# Mutations in a minibinder against a periplasmic heavy metal sensor

The target was the periplasmic heavy metal sensor of *Campylobacter iguaniorum*.

Target sequence: MRIFIIFFMLFAFAFGDGHKYKHKYIYNNDLSFLDLSQNQQEEIKNILKNYSKKLKHLRELKDDIEDEKEDLFEESEFDKDKFIELQTDYEMTLLSLQAELLAQIHAVLDKKQRKQLSKNLEHWNIR

Starting binder sequence: SEEEIERLIARLASLQRQKNAALRRLYSADGDEFVRNHDRFRRLNRQFAETLRELRRAIERAQ

Structure prediction before any mutation:
Amino acid sequence: MRIFIIFFMLFAFAFGDGHKYKHKYIYNNDLSFLDLSQNQQEEIKNILKNYSKKLKHLRELKDDIEDEKEDLFEESEFDKDKFIELQTDYEMTLLSLQAELLAQIHAVLDKKQRKQLSKNLEHWNIR
Amino acid sequence: SEEEIERLIARLASLQRQKNAALRRLYSADGDEFVRNHDRFRRLNRQFAETLRELRRAIERAQ
């Protein structure tokens, strides 16, 4: 229960009209402070490229979900359960892609690099 | 009934596992495969929501 409320509050701002935050929610990919080997750099480059492709696909599908939410609000009665379903169709997919991104980067890094990245994750926006 | 509630809880657990499996496939999917796997996740999410509504009603009847 508390976990769902926290997730809802964290993503509530995603529906704002603020175009100026659009670029801010693109994740920060600068990992140069980790002293990555050449092989690690290539692996992470490919991981980030794949993540960007998945985000592009998800954004294309988001338009359909937003249309369904507009249709939902136009009905004579507002179906809260359907709204939650539509929202989780998008939000759970996004969280899954973000979790997989973190897992794949984690697998590439060594213990020292993981510690260094962990100290910086609180400022790392991976939306 | 208590048996109905137990069956609905078991179905929710099964649907959650299937939803998670569909989500895991998205990272390795591209193009049309991504869309198909996302559509599958959406269908499972709908079934989960429907089953949750059934469970809510079953609990209310038991009270």

All structures were predicted, and every binding outcome was computed from them rather than measured.

## The contact faces of the two binder helices

The first candidate, A49->F, was favored by the calculation over the starting design. On binder helix 2, A49 had only grazed target E85, whereas F49 packed against both I84 and E85. The ring probably reached nonpolar surface that a methyl group could not cover. This candidate became the reference, the design against which the next was compared.

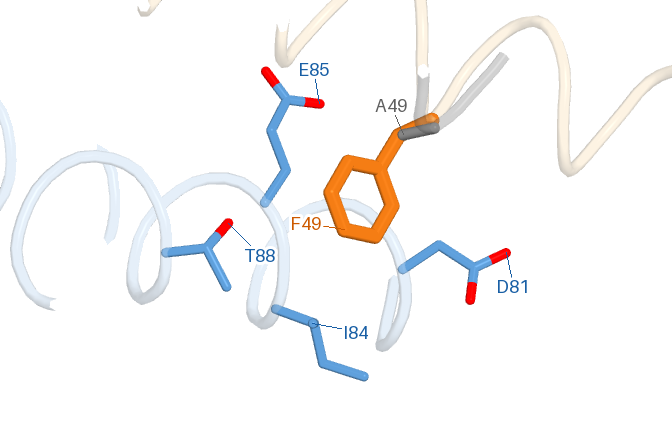
A49->F beside target I84 and E85, with the old side chain in gray, the new one in orange and target residues in blue. Each close-up shows one of several predicted models, with close polar atoms joined by dashes; some don't hold up in repeat predictions, and the text doesn't count them.

Y27->A left predicted binding about the same and was not kept. The helix 1 tyrosine had lain against target E100 and Q104, hydrogen bonding to the latter. Alanine contacted S96 and E100 and bonded through its backbone to K54, so gains and losses may have balanced.

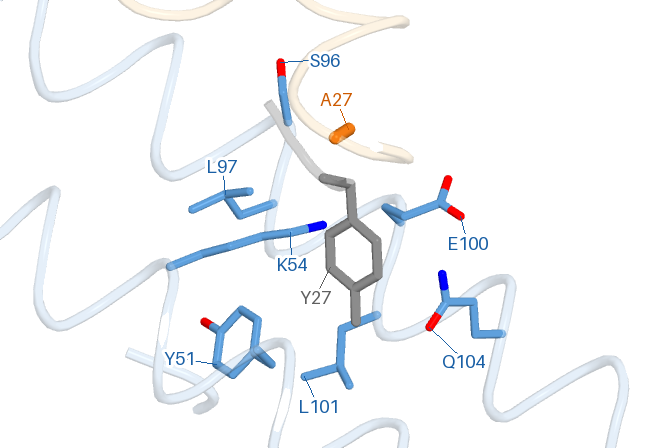
Y27->A with target K54, S96, E100 and Q104.

H38->F + F48->Y came out ahead in the prediction, and both mutations entered the reference. Binder position 38 gave up hydrogen bonds to target T93 and the D89 backbone, but kept its packing with L61 and T93 and added L58. A nonpolar ring plausibly suited these leucines. Position 48 made no consistent target contact in either form, although neither mutation was tested alone.

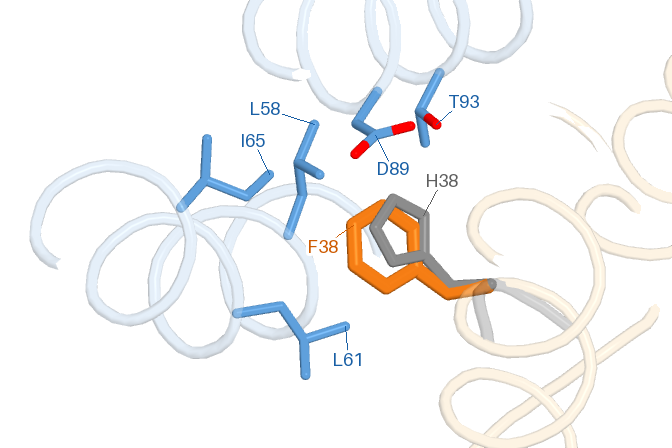
H38->F among target L58, L61, D89 and T93.

## The surface around target E85 and D89

With F49->R, predicted binding was much weaker, and the reference stood. The phenylalanine had covered target I84 and E85, while the arginine candidate could not be placed reliably. A charge complementary to E85 was apparently no substitute for the ring.

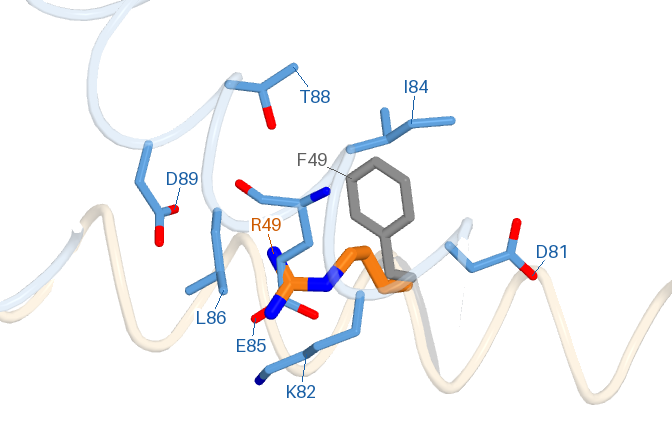
F49->R laid onto the reference pose, near target D81, I84 and E85.

D30->I + F41->Y + R46->G was strongly disfavored by the calculation and was dropped. In the binder loop, D30 had formed a salt bridge with target K53, and isoleucine found no lasting partner. The adjacent G31 lost its backbone hydrogen bond to target H57. Y41 preserved the packing on target D89 and M92, but G46 scarcely reached E85, where arginine had rested. Any of these losses could have contributed, as could glycine's tendency to destabilize helices.

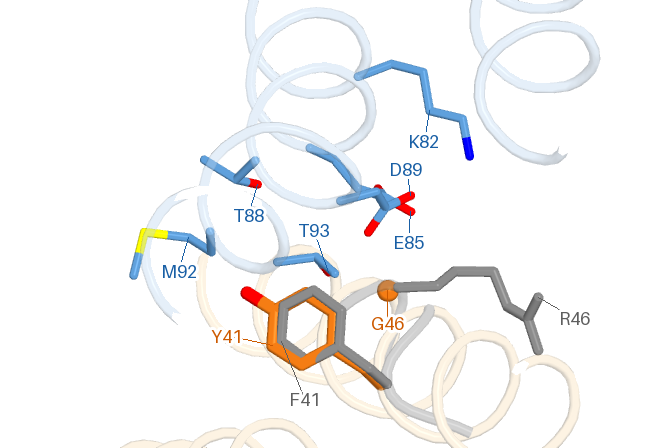
F41->Y + R46->G opposite target E85, D89 and M92.

F49->N made the modelled interaction much weaker, so F49 stayed. Asparagine replaced the packing against target I84 and E85 with a hydrogen bond to E85. Binder N45 also lost its bond to the E85 backbone, and binder R56 its salt bridge with target D81, suggesting that the ring helped seat this stretch of helix.

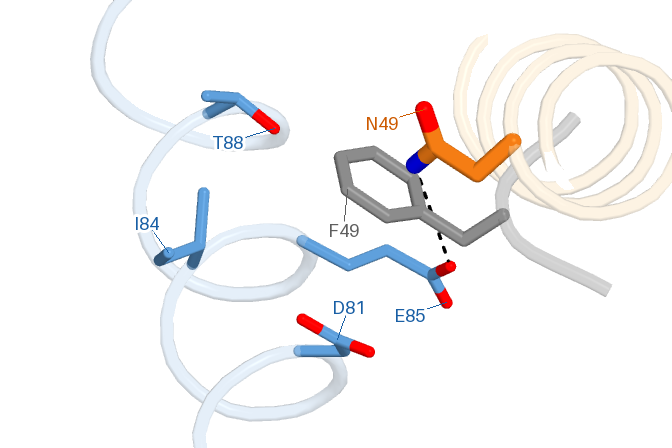
F49->N with target D81, I84 and E85.

The candidate bearing R46->K came out far behind in the prediction and was set aside. Arginine had lain against target E85, and no dependable complex was obtained with lysine. Since the charge was conserved, arginine's reach or flat guanidinium group may have mattered, but the contacts did not explain so large an effect.

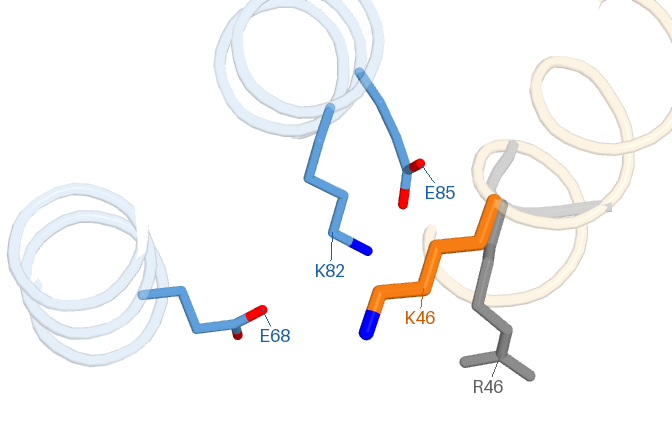
R46->K superimposed on the reference pose, with target E68, K82 and E85.

For N45->H, predicted binding was weaker, and asparagine was retained. N45 had hydrogen bonded to target T88, D89 and the backbone of E85. Histidine packed against all of them but bonded only to T88. The small amide seemed better matched to this polar site.

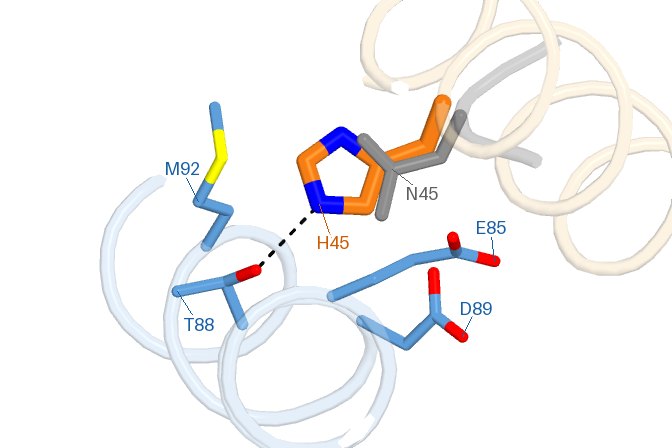
N45->H facing target E85, T88 and D89.

## The patch around target L61, T93 and S96

L23->F + S28->W + F49->Y was heavily disfavored by the calculation and was not carried forward. In the reference, binder L23 sat against target M92, T93 and S96, binder S28 brushed K54, and binder F49 covered I84 and E85. The candidate had no reliable bound arrangement. Each side chain had grown, making crowding plausible, but no single mutation could be blamed.

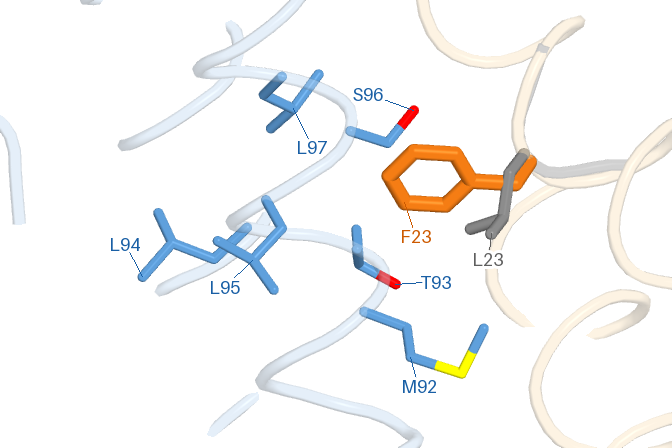
L23->F laid onto the reference pose, beside target M92, T93 and S96.

After F38->N, the modelled interaction became much weaker, leaving the reference unchanged. Packing against target L58, L61 and T93 gave way to a hydrogen bond with T93. Binder L23 and F34 also lost their hold on target T93 and L61, respectively, and a backbone bond to target H57 disappeared as one to K54 formed. The phenylalanine appeared to support a wider hydrophobic cluster.

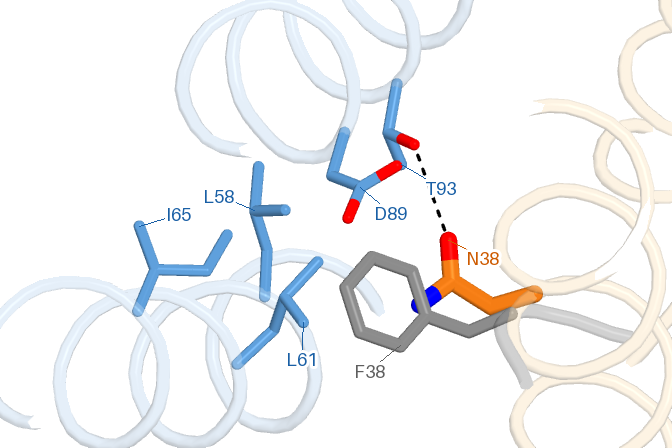
F38->N with target L58, L61 and T93.

L23->K + F34->Y fell far behind in the prediction and was discarded. Binder L23 had contacted target M92, T93 and S96, and binder F34 had contacted K54, H57 and L61. The candidate's placement was too uncertain to assign new contacts. Burying a charge or a hydroxyl here could have been costly, though the two effects were not separated.

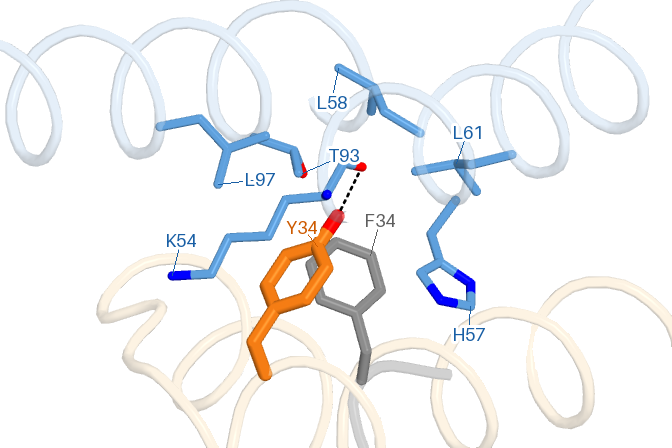
F34->Y near target K54, H57 and L61.

L26->H + Y27->A + A29->S gave stronger predicted binding and became the reference. H26 packed against target T93, where leucine had only skimmed K54, T93 and L97. A27 lost the hydrogen bond that tyrosine had made to target S96 in the reference, but kept contact with S96 and E100 and added L97 and a backbone bond to K54. S29 retained the loop's backbone bond to K54.

Nearby, binder L23 gained a backbone bond to target S96, and binder F34 and F41 reached L58 and T93, respectively, although the bond from binder G31 to H57 was lost. The binder may have settled more closely onto this patch. Because Y27->A alone had made little difference earlier, the gain could not be assigned to it.

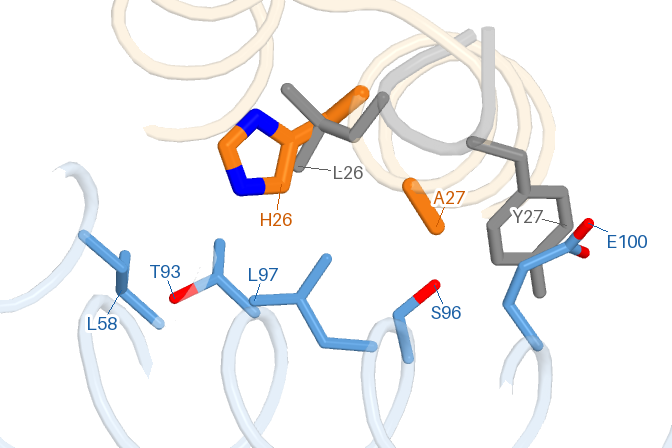
L26->H + Y27->A against target T93, S96, L97 and E100.

## The acidic contacts and the interface near the binder loop

R42->K + R53->N was disfavored by the calculation, and both arginines stayed. Binder R42 had formed salt bridges with target E68 and D89, whereas lysine merely packed against D89. Position 53 was marginal both before and after, so the lost bridges were the likelier cause.

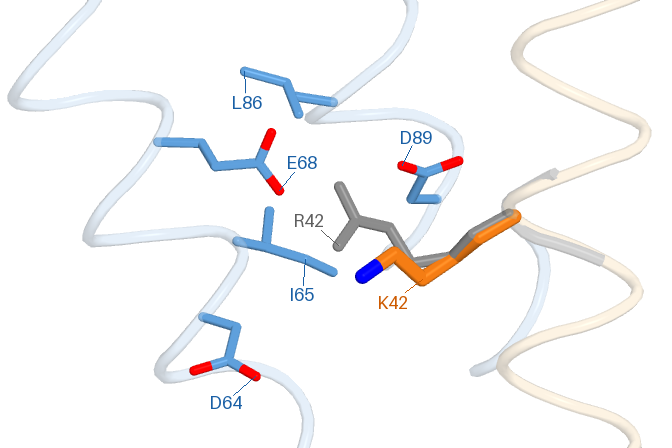
R42->K with target E68 and D89.

With R42->D + F49->R, the modelled interaction got far weaker, and neither mutation was kept. No trustworthy pose emerged. Aspartate put a negative charge where arginine had bridged target E68 and D89, probably causing repulsion. However, replacing the ring on target I84 and E85 with arginine had already been very costly alone.

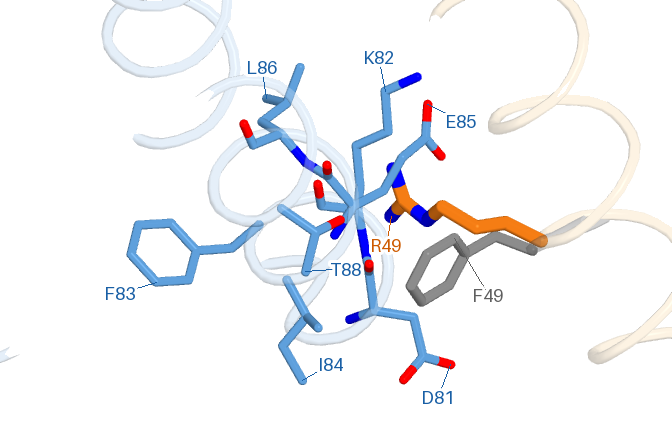
F49->R superimposed on the reference pose, beside target I84 and E85.

F38->Y came out behind in the prediction and was not adopted. Tyrosine kept the contacts with target L58, L61 and T93 and hydrogen bonded to the L61 backbone, but lost the contact that F38 made with I65 in this reference. The new bond presumably did not repay the cost of fitting a hydroxyl into nonpolar surroundings.

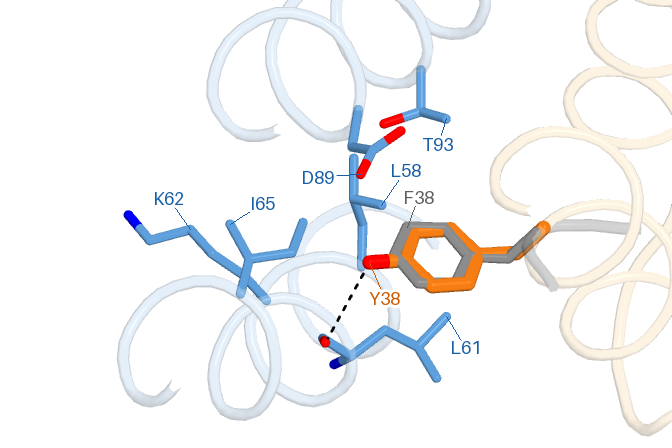
F38->Y among target L58, L61, I65 and T93.

S28->Q strengthened the modelled interaction and was taken into the reference. Near the end of binder helix 1, serine had lightly touched target K54, and glutamine made similarly faint contact with K54 and E100. A longer polar side chain might suit this charged edge, but such slight contacts did not explain the gain.

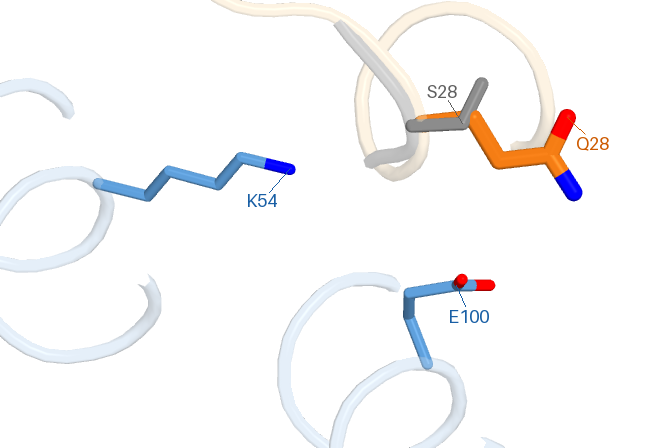
S28->Q with target K54 and E100.

For R42->H + F49->Q + R53->N, predicted binding was far weaker, and the reference was retained. The mutations removed the side chains that had bridged target E68 and D89, covered I84 and E85, and paired with D79, respectively. The complex could not be modelled with confidence. The result agreed with earlier losses involving binder positions 42 and 49, without showing each mutation's share.

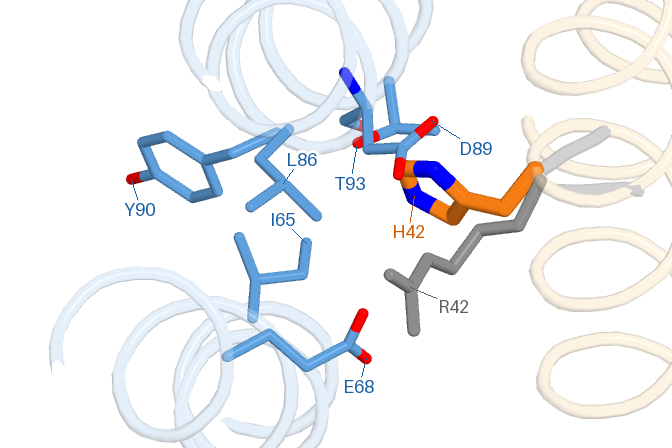
R42->H laid onto the reference pose, near target E68 and D89.

D39->R came out about level in the prediction and was not kept. Neither side chain at this helix 2 position engaged the target consistently, which probably explained why reversing the charge mattered so little.

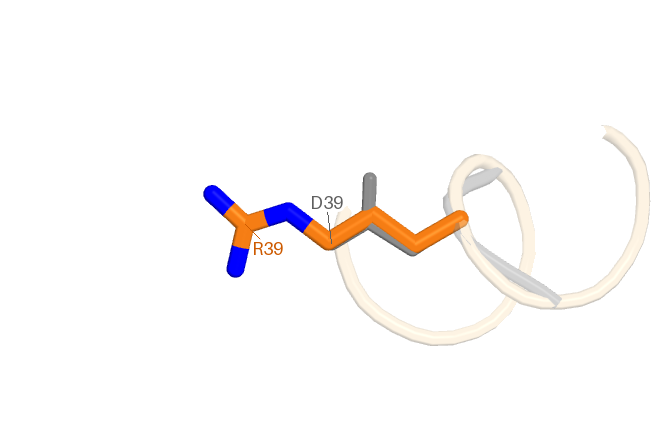
D39->R, with no target residue close enough to be drawn.

## The whole interface

The best design was the reference established by S28->Q, which carried L26->H + Y27->A + S28->Q + A29->S + H38->F + F48->Y + A49->F. Its predicted binding was far stronger than that of the starting design, and its interface was modelled with confidence.

Final binder sequence: SEEEIERLIARLASLQRQKNAALRRHAQSDGDEFVRNFDRFRRLNRQYFETLRELRRAIERAQ

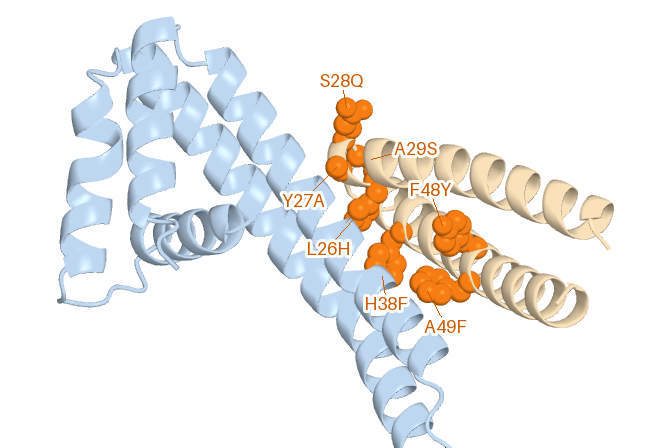
The final complex, with the target in pale blue, the binder in pale orange and side chains that differ from the start as orange spheres.

The predictions favored two phenylalanine anchors on binder helix 2: F38 against target L58, L61, I65 and T93, and F49 against target I84 and E85. Binder L23, F34 and F41 extended the nonpolar contact, although none was mutated alone. Between the anchors, the favored binder residues were N45, whose small amide bonded to target E85, T88 and D89, R42 bridging target E68 and D89, and R46 lying on E85. Binder R53 and R56 added salt bridges to target D79 and D81.

Near the binder loop, the calculation favored H26, a small A27 and S29 as a group, with backbone bonds to target K54, and glutamine at position 28. It disfavored polar or charged replacements for either anchor, including tyrosine at 38, as well as histidine at 45, lysine at 46 and every combination that removed L23 or R42.